The target is an IPExxxVDY family protein from Flammeovirgaceae: MPHKLQVSYNFDFYLFGIVSVQKGYKLAWLLNENLGISMVKNENIKLEFTNQEIFEIPNYIYTTENNTYRLICNRSAEHKYSQKFCIAPEFNQIDYFLQIENQTGLISEDNILNTIQQFSEVQYACKINLETFKSRENFLF

The starting design is an 86-residue minibinder: MLEEYADRIEAVIERHGNAAYLELGDDLARVSFRDRRTGRRYKVFLYEEEDDGKVRVKARLYDEDTQIARSYDAEEALALLEEALR

A model of the two together, with the target as the first chain:
Amino acid sequence: MPHKLQVSYNFDFYLFGIVSVQKGYKLAWLLNENLGISMVKNENIKLEFTNQEIFEIPNYIYTTENNTYRLICNRSAEHKYSQKFCIAPEFNQIDYFLQIENQTGLISEDNILNTIQQFSEVQYACKINLETFKSRENFLF
Amino acid sequence: MLEEYADRIEAVIERHGNAAYLELGDDLARVSFRDRRTGRRYKVFLYEEEDDGKVRVKARLYDEDTQIARSYDAEEALALLEEALR
């Protein structure tokens, strides 16, 4: 009979923007070592562009019972110099996003940001405010 | 506004043997289901979007097997859900 869960479901994942010249596999490795996780290359995310063309976004994933970490390239693998083939075009200077679905609430958002900001391989990192983020629906998996 | 669509989704699910389930929050809803014809796993997300000061409900269809995502308006998403569960 019950097919509706009583658990609240909201836009409440953490999202960090990262500016780095590193290749995705190298940044994933750096994050794995310093956060104690094991992200691996995942099948590309496939998004519909205008004119119904689908473009593909490289990404890395690590899932536990309580948490999911995703390192997501902002730019399409096939169109990496195009501003329109991004998962978040309004942040065209961001190279990667780190998304953390934190079901237990035990992961400190500020501690994650501070860790990323210490990497010499990272030129800039910031928290993305989901309340004002126009492309936030592209991060629903 | 989102709650209205949630009620309609619940009605669709009940009409079709409770073959899907709904998770509802303040600004986001998720419906998880299988297409009865193909067996493919899908999620439909419903969310509010503001455009020129007007709020409307939009939808995102996500194929769990291929990671393909497409955008729809809420009425299109309800039609897709009903067809998938038929």
């Amino acid at each position: 009979m019950p097919h509706k869960l009583q658990v609240s479901y909201n836009f409440d994942f953490y999202l960090f923007g990262i500016v780095s010249v590193q290749k995705g596999y190298k940044l994933a490795w750096l994050l794995n070592e310093n956060l104690g996780i094991s992200m691996v290359k995942n099948e590309n995310i496939k998004l519909e562009f205008t004119n119904q063309e689908i473009f593909e976004i490289p990404n890395y994933i690590y899932t536990t019972e309580n948490n999911t970490y995703r390192l997501i390239c902002n730019r399409s693998a096939e169109h990496k110099y195009s501003q329109k083939f991004c998962i978040a075009p309004e942040f065209n200077q961001i190279d990667y996003f780190l998304q953390i679905e934190n079901q237990t609430g035990l992961i400190s958002e500020d501690n994650i940001l501070n860790t990323i900001q210490q990497f010499s391989e990272v030129q800039y990192a910031c928290k993305i405010n989901l309340e004002t983020f126009k492309s936030r629906e592209n991060f629903l998996f | 506004m989102l709650e209205e669509y949630a009620d309609r989704i619940e009605a669709v699910i009940e009409r079709h043997g409770n073959a899907a389930y709904l998770e509802l929050g303040d600004d986001l809803a998720r419906v998880s289901f299988r297409d009865r014809r193909t067996g493919r796993r899908y999620k439909v997300f419903l969310y509010e979007e503001e455009d020129d000061g007007k709020v409307r409900v939009k939808a995102r269809l996500y194929d769990e097997d291929t990671q393909i995502a497409r955008s729809y308006d809420a009425e299109e998403a309800l039609a897709l859900l009903e067809e998938a569960l038929r």

The binder's fifth strand pairs with the target strand running from Ile45 to Glu48. Its third and fourth strands face the target's tail, Glu137 to Phe141, while its first strand and the following loop meet target Tyr9 and Asn10. All structures and changes in binding described here come from computation, not measurement. Swapped residues always belong to the binder, and each candidate is compared with the baseline, the best design so far.

Q: Asp26 shares a backbone hydrogen bond with target Asn10. What does tyrosine in its place do?

A: Predicted affinity decreases. The ring rests on target Val7, but the hydrogen bond goes, as do contacts with target Lys4. New polar contacts elsewhere apparently cannot compensate.

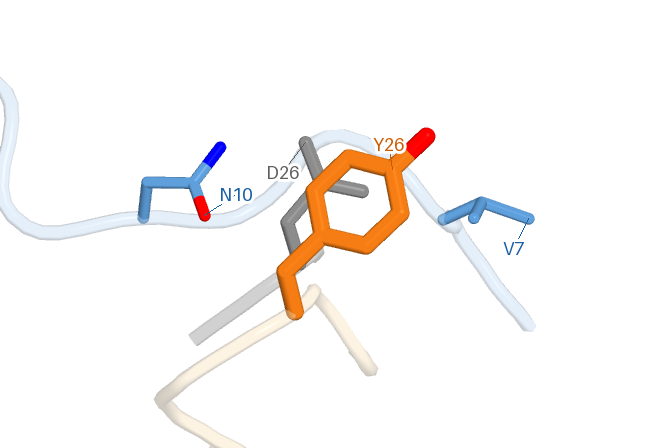
Tyrosine in place of Asp26 near target Val7 and Asn10, with the old side chain gray, the new one orange and target residues blue. Each close-up shows one of several predicted models, with close polar atoms joined by dashes; the text counts only contacts that most of the models share.

Q: What about aspartates in place of Glu23 and Leu24, with proline in place of Asp26? The originals touch target Tyr9, Lys4 and Asn10, respectively.

A: The predicted effect is negative. Neither aspartate finds a steady partner, and proline touches Asn10 without hydrogen bonding. Binder Gly25 also loses its backbone bond to target Tyr9, suggesting that this whole stretch loosens.

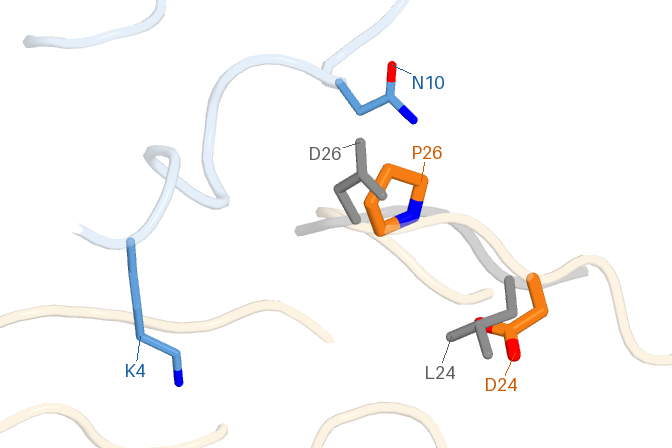
Aspartate in place of Leu24 and proline in place of Asp26, with target Lys4 and Asn10.

Q: Phe45 lies against target Tyr9, Leu140 and Phe141. How does leucine fare in its place?

A: Predicted affinity decreases sharply, and the binder has no reliable placement. Leucine is hydrophobic too, but probably cannot span this patch as a broad, flat ring does.

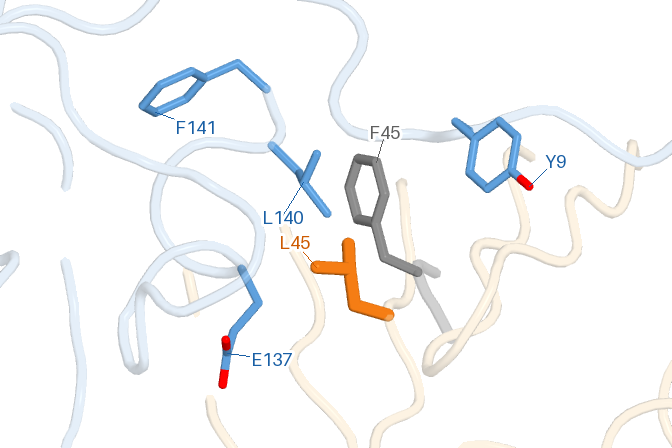
Leucine in place of Phe45, with target Tyr9, Glu137, Leu140 and Phe141.

Q: A candidate has isoleucine in place of Glu14, methionine in place of Ala20, lysine in place of Leu22 and arginine in place of Phe45. Glu14 and Ala20 lack steady contacts, Leu22 touches target Lys4, and Phe45 covers the hydrophobic patch. What follows?

A: The combination is predicted to be very harmful, leaving the complex poorly defined. A charge in the hydrophobic patch is a plausible cause, though the other swaps may contribute.

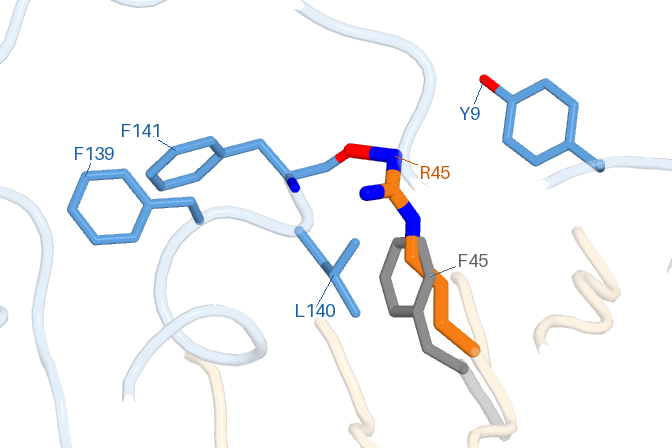
Arginine in place of Phe45, with target Tyr9, Leu140 and Phe141.

Q: Arg30 touches target Tyr9, Lys43 hydrogen bonds to the backbone of target Phe141, and Arg70 lies along target Glu48. What happens with lysines in place of both arginines and arginine in place of Lys43?

A: The predicted effect is strongly negative. Each replacement keeps its partner, and only small shifts appear elsewhere, so the contacts do not explain the size of the loss. Preserving charge is evidently no guarantee.

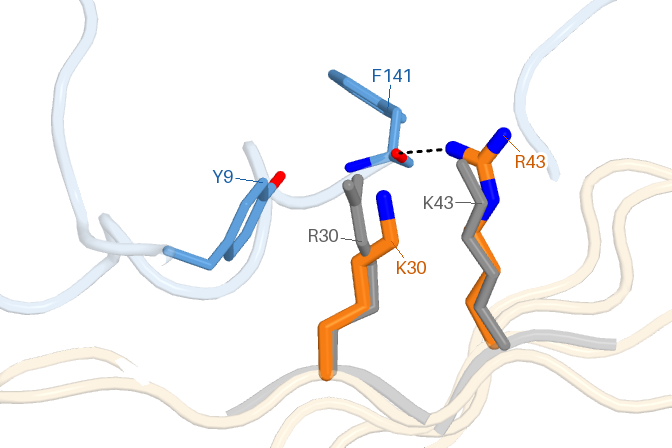
Arginine in place of Lys43 and lysine in place of Arg30, with target Tyr9 and Phe141.

Q: Ala69 makes backbone hydrogen bonds with target Lys46 and Glu48. What does leucine in its place bring?

A: Predicted affinity increases. The backbone bonds remain, and the side chain now reaches target Ile45, Leu47, Phe49 and Phe141. It probably fills hydrophobic space that alanine leaves empty. This candidate becomes the baseline.

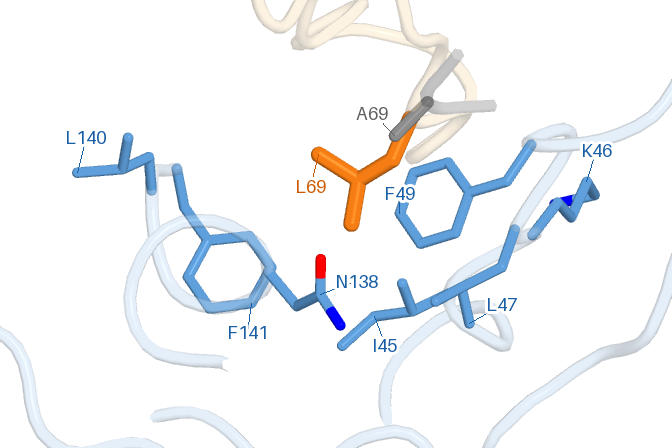
Leucine in place of Ala69, with target Ile45, Leu47, Phe49 and Phe141.

Q: In this baseline, Arg70 lies along target Glu48 and forms a salt bridge with it. What is the effect of glycine in its place?

A: The swap is predicted to be very harmful, and no convincing complex forms. Glycine removes the salt bridge, and its flexibility may also unsettle the pairing strand.

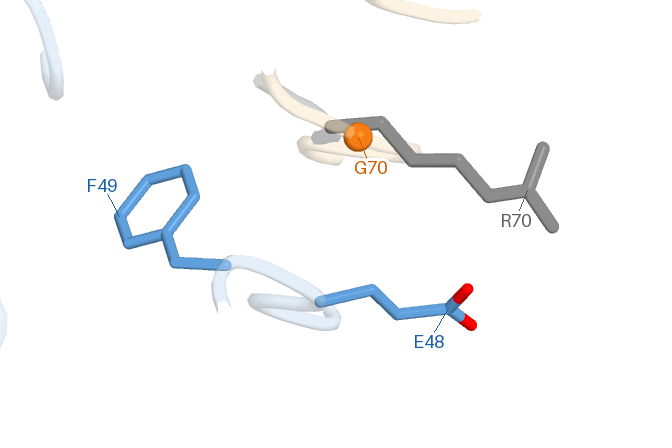
Glycine in place of Arg70, laid onto the earlier design's pose beside target Glu48 and Phe49.

Q: Consider tryptophan in place of Glu10, tyrosine in place of Gly17, valine in place of Leu24 and threonine in place of Asp27. Glu10 and Gly17 have no steady partners, Leu24 skims target Gln6 to Tyr9, and Asp27 shares a backbone bond with target Asn10. How do they fare together?

A: Predicted affinity decreases. Tryptophan meets target Pro2, His3 and Lys4, tyrosine grazes Pro2, and valine pairs with the backbone of target Val7. However, binder positions 26 and 27 both lose their bonds to Asn10, which may outweigh these peripheral gains.

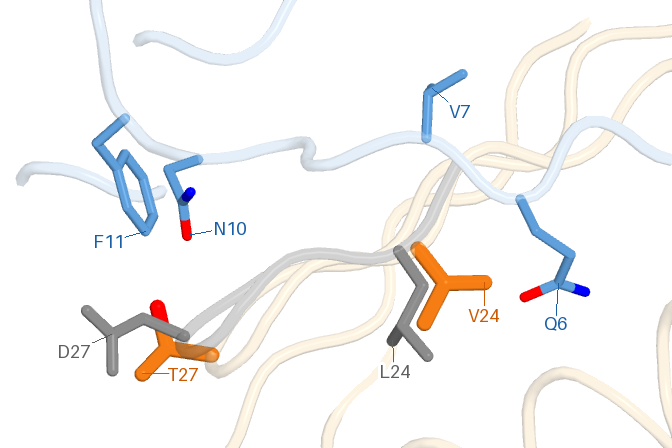
Valine in place of Leu24 and threonine in place of Asp27, with target Gln6, Val7, Asn10 and Phe11.

Q: Asp27 bonds to target Asn10, Arg30 bonds to target Tyr9, Tyr62 touches target Phe141, and Leu69 sits among the target's hydrophobic side chains. What if histidine, serine, glutamate and glutamine take their respective places?

A: Predicted affinity is about unchanged. The binder adopts a different pose, in which none of the new residues has a steady contact. The result therefore says little about their roles in the original pose, and the baseline stays.

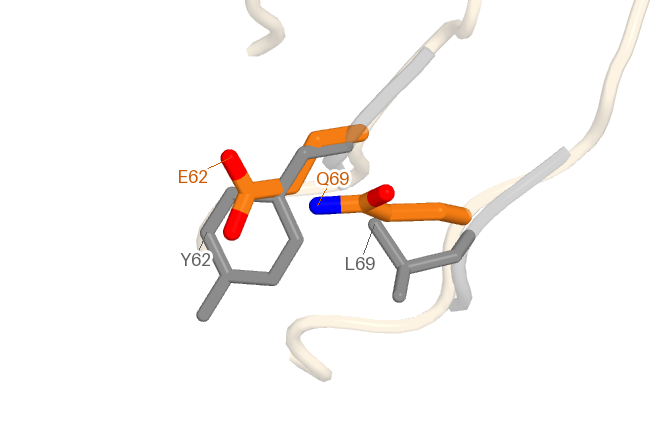
Glutamine in place of Leu69 and glutamate in place of Tyr62, with the old binder laid onto the new pose and no target residue close enough to draw.

Q: What about tyrosine in place of Phe45, asparagine in place of Gln67 and threonine in place of Ile68? Phe45 covers target Tyr9, Leu140 and Phe141; Gln67 touches target Ile45 and bonds to Glu43, Lys46 and Asn59; Ile68 touches target Lys46 and Glu48.

A: The predicted effect is positive. Tyrosine stays against Leu140 and Phe141 and adds a hydrogen bond to the Phe141 backbone. Asparagine keeps the old contacts except Asn59, and threonine retains both neighbours, perhaps suiting their charges better than isoleucine. The loop's bonds to target Asn10 lapse, and no single swap can yet be credited. All three carry forward.

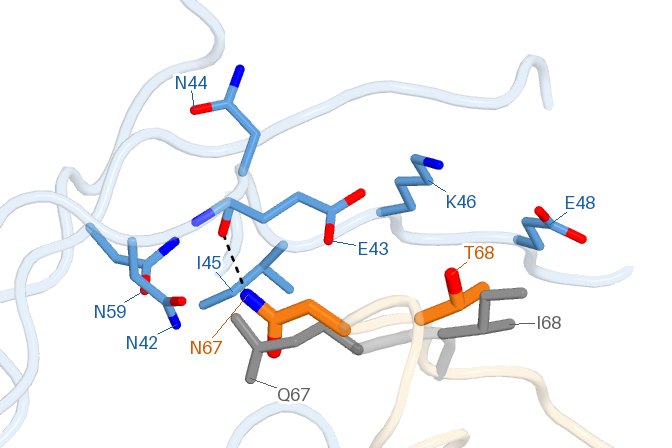
Asparagine in place of Gln67 and threonine in place of Ile68, with target Glu43, Ile45, Lys46, Glu48 and Asn59.

Q: A candidate has arginine in place of Gly25, phenylalanine in place of Tyr45, valine in place of Thr68 and aspartate in place of Arg70. Gly25 brushes target Val7 and Tyr9, Tyr45 bonds to target Phe141, Thr68 touches target Lys46 and Glu48, and Arg70 pairs with Glu48. What results?

A: Predicted affinity decreases steeply, with no dependable binding arrangement. Repulsion between aspartate and target Glu48 is a likely contributor, although it is not tested alone.

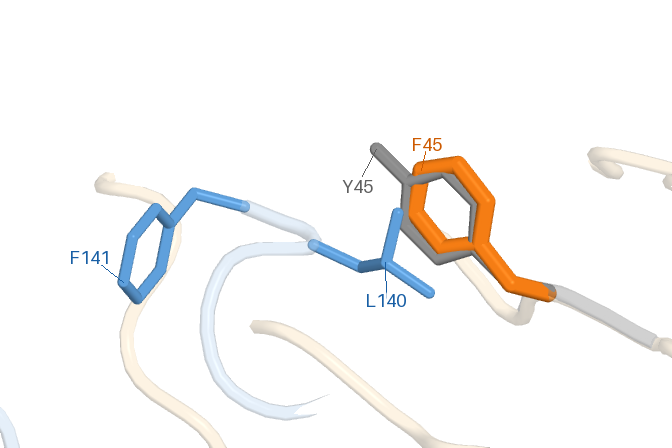
Phenylalanine in place of Tyr45, laid onto the earlier design's pose with target Leu140 and Phe141.

Q: Asn67 touches target Ile45 and bonds to the backbones of target Glu43 and Lys46. What does glutamine in its place do?

A: The swap is predicted to be harmful. Glutamine keeps those bonds and adds one to target Asn42, but leaves Ile45, while binder Thr68 slips from target Glu48. The shorter amide seems to fit better, so asparagine probably contributes to the earlier gain.

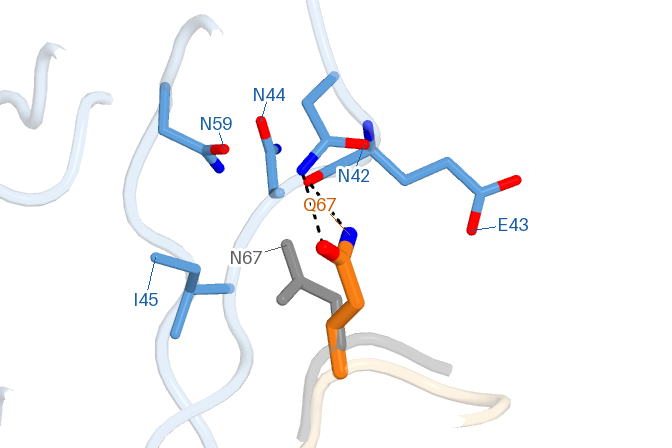
Glutamine in place of Asn67, with target Asn42, Glu43, Ile45 and Asn59.

Q: Consider glutamates in place of Tyr21 and Asp27, phenylalanine in place of Tyr47 and serine in place of Thr66. Tyr21 grazes target Leu5, Asp27 grazes target Asn10, Tyr47 rests on target Glu137, and Thr66 skims target Glu43, Asn44 and Lys46. What is the outcome?

A: Together they are predicted to be helpful. Glu27 gains a backbone bond with Asn10 and a salt bridge to target Arg136, plausibly through its longer reach. Ser66 bonds with Lys46, Phe47 stays on Glu137, and Glu21 has no steady partner. Binder Asp26 regains Asn10, and binder Ser71 extends the strand pairing at target Glu48. The credit cannot be divided, and all four swaps enter the baseline.

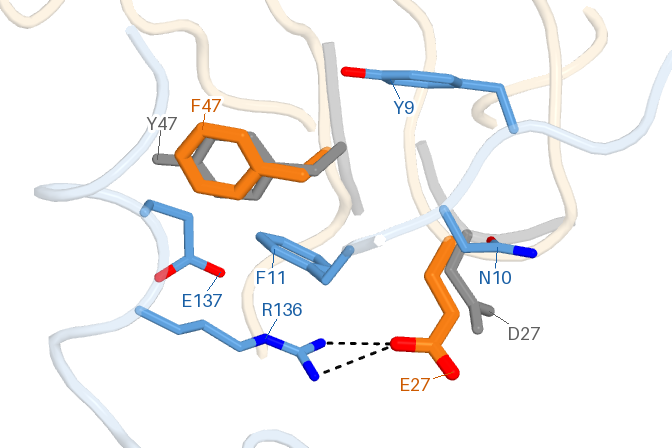
Glutamate in place of Asp27 and phenylalanine in place of Tyr47, with target Asn10, Arg136 and Glu137.

Q: Arg70 still lies against target Glu48 in a salt bridge. How does leucine fare in its place?

A: The predicted effect is severely negative, and the binder's position becomes uncertain. Leucine supplies bulk without charge, which suggests that arginine's pairing with Glu48 matters beyond simply filling space.

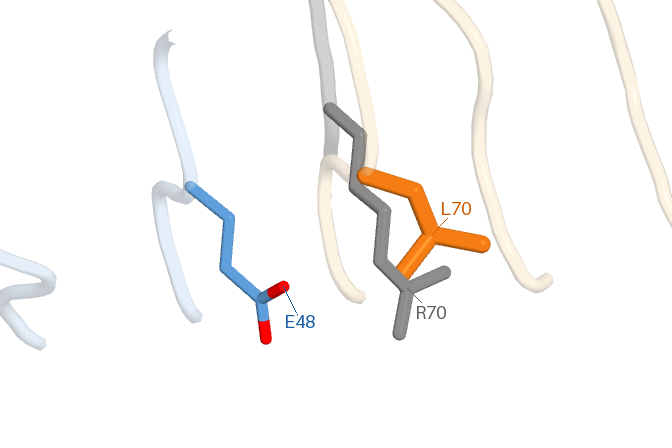
Leucine in place of Arg70, laid onto the earlier design's pose beside target Glu48.

Q: Arg60 touches target Glu137 and hydrogen bonds to target Asn138. What happens with phenylalanine in its place?

A: Predicted affinity decreases. The ring touches both residues and target Phe49, but cannot make the hydrogen bond. This polar spot probably prefers a positively charged donor.

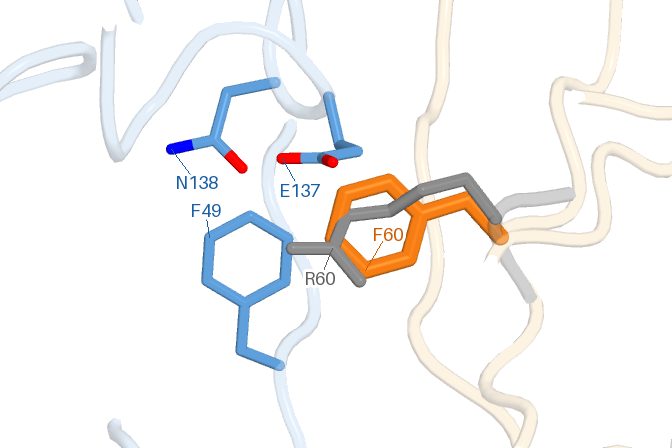
Phenylalanine in place of Arg60, with target Phe49, Glu137 and Asn138.

Q: Glu23 leans on target Tyr9. What does methionine in its place do?

A: The swap is predicted to be harmless, with no clear gain, and is not kept. Methionine makes the same contact, suggesting that a long side chain serves here with or without charge.

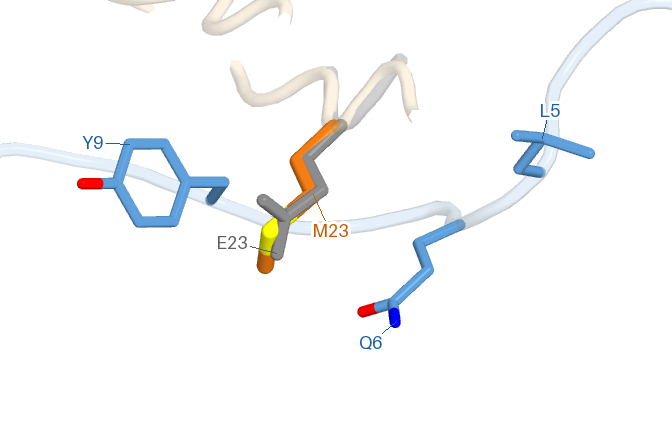
Methionine in place of Glu23, with target Leu5, Gln6 and Tyr9.

Q: Gly25 forms a backbone hydrogen bond with target Tyr9. What about tryptophan in its place?

A: The predicted effect is negative. Tryptophan only brushes target Asp12, and the Tyr9 bond disappears, along with the links from binder Asp26 to target Asn10 and binder Glu27 to target Arg136. Its bulk probably displaces the loop.

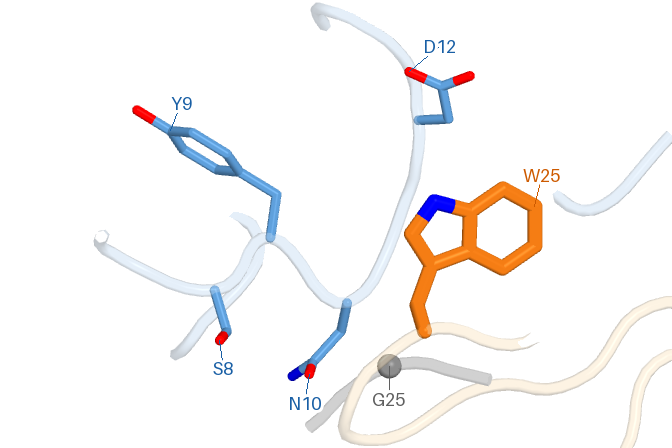
Tryptophan in place of Gly25, with target Ser8, Tyr9, Asn10 and Asp12.

Q: A candidate has asparagine in place of Tyr45, methionine in place of Phe47, glutamine in place of Arg60 and phenylalanine in place of Leu69. On the target, Tyr45 covers Tyr9, Leu140 and Phe141; Phe47 and Arg60 touch Glu137; Arg60 bonds to Asn138; and Leu69 meets Leu47, Phe49 and Asn138. How does it fare?

A: Predicted affinity decreases. Asparagine retains only Leu140, methionine stays on Glu137, and glutamine trades the Asn138 bond for one to the Glu137 backbone. Phe69 leaves Phe49 but reaches target Ile45, Leu140 and Phe141, perhaps partly making up for the missing ring at position 45.

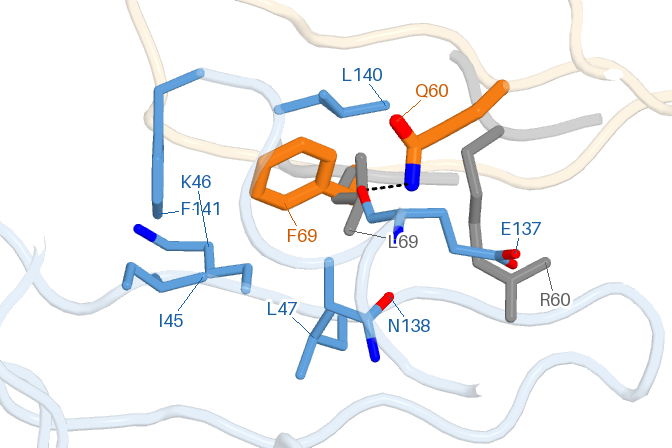
Phenylalanine in place of Leu69 and glutamine in place of Arg60, with target Ile45, Leu47, Glu137, Asn138, Leu140 and Phe141.

Q: Glu14, on the first helix, has no steady target contact. What does tryptophan in its place do?

A: The predicted effect is neutral, so the baseline stays. The ring merely grazes target Pro2, probably too lightly to matter.

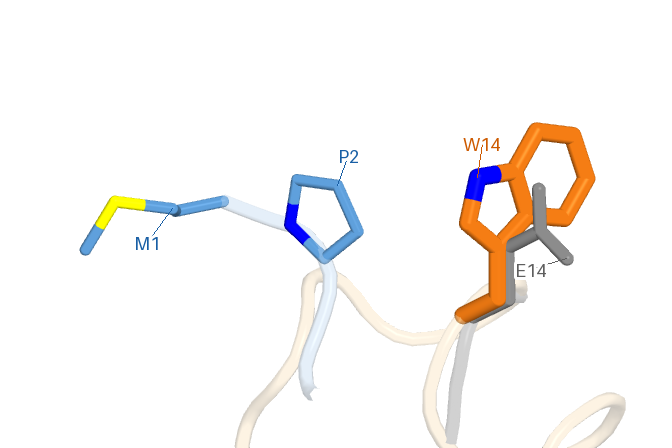
Tryptophan in place of Glu14, with target Met1 and Pro2.

The best design overall carries Glu21, Glu27, Tyr45, Phe47, Ser66, Asn67, Thr68 and Leu69. Its interface is confidently modelled, and its predicted affinity is far above that of the starting design.

Its sequence is: MLEEYADRIEAVIERHGNAAELELGDELARVSFRDRRTGRRYKVYLFEEEDDGKVRVKARLYDEDSNTLRSYDAEEALALLEEALR

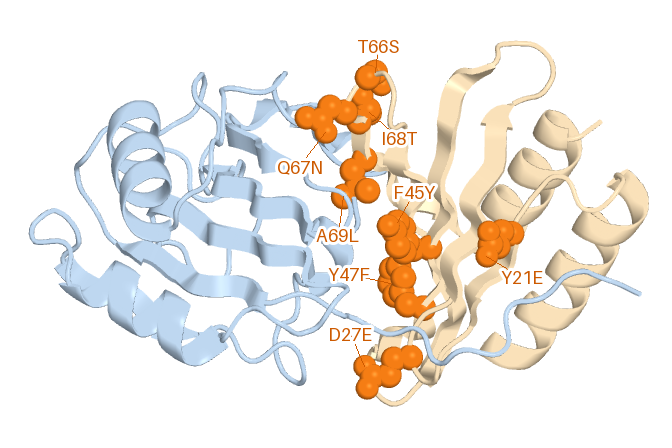
The final complex, with the target pale blue, the binder pale orange and side chains that differ from the start as orange spheres.

The predictions favor a binder whose fifth strand pairs with target Lys46 and Glu48. Along it, they favor asparagine at position 67 against target Ile45, leucine at 69 among target Leu47 and Phe49, and arginine at 70 opposite Glu48. Every candidate that replaces this arginine suffers a large predicted loss, even one using lysine alongside other swaps.

At the target's tail, the predictions favor an aromatic ring at binder position 45 across target Tyr9, Leu140 and Phe141, and arginine at 60 beside target Glu137 and Asn138. In the loop, they favor glycine at 25 and aspartate at 26, keeping the bonds to target Tyr9 and Asn10. Glutamate at 27, reaching target Arg136, has support only as part of a group.

The changes to avoid, by these predictions, are leucine at 45, a longer amide at 67, a hydrophobic ring at 60 and bulky rings at 25 or 26. Added hydrophobic surface at peripheral positions 14 and 23 brings no predicted gain.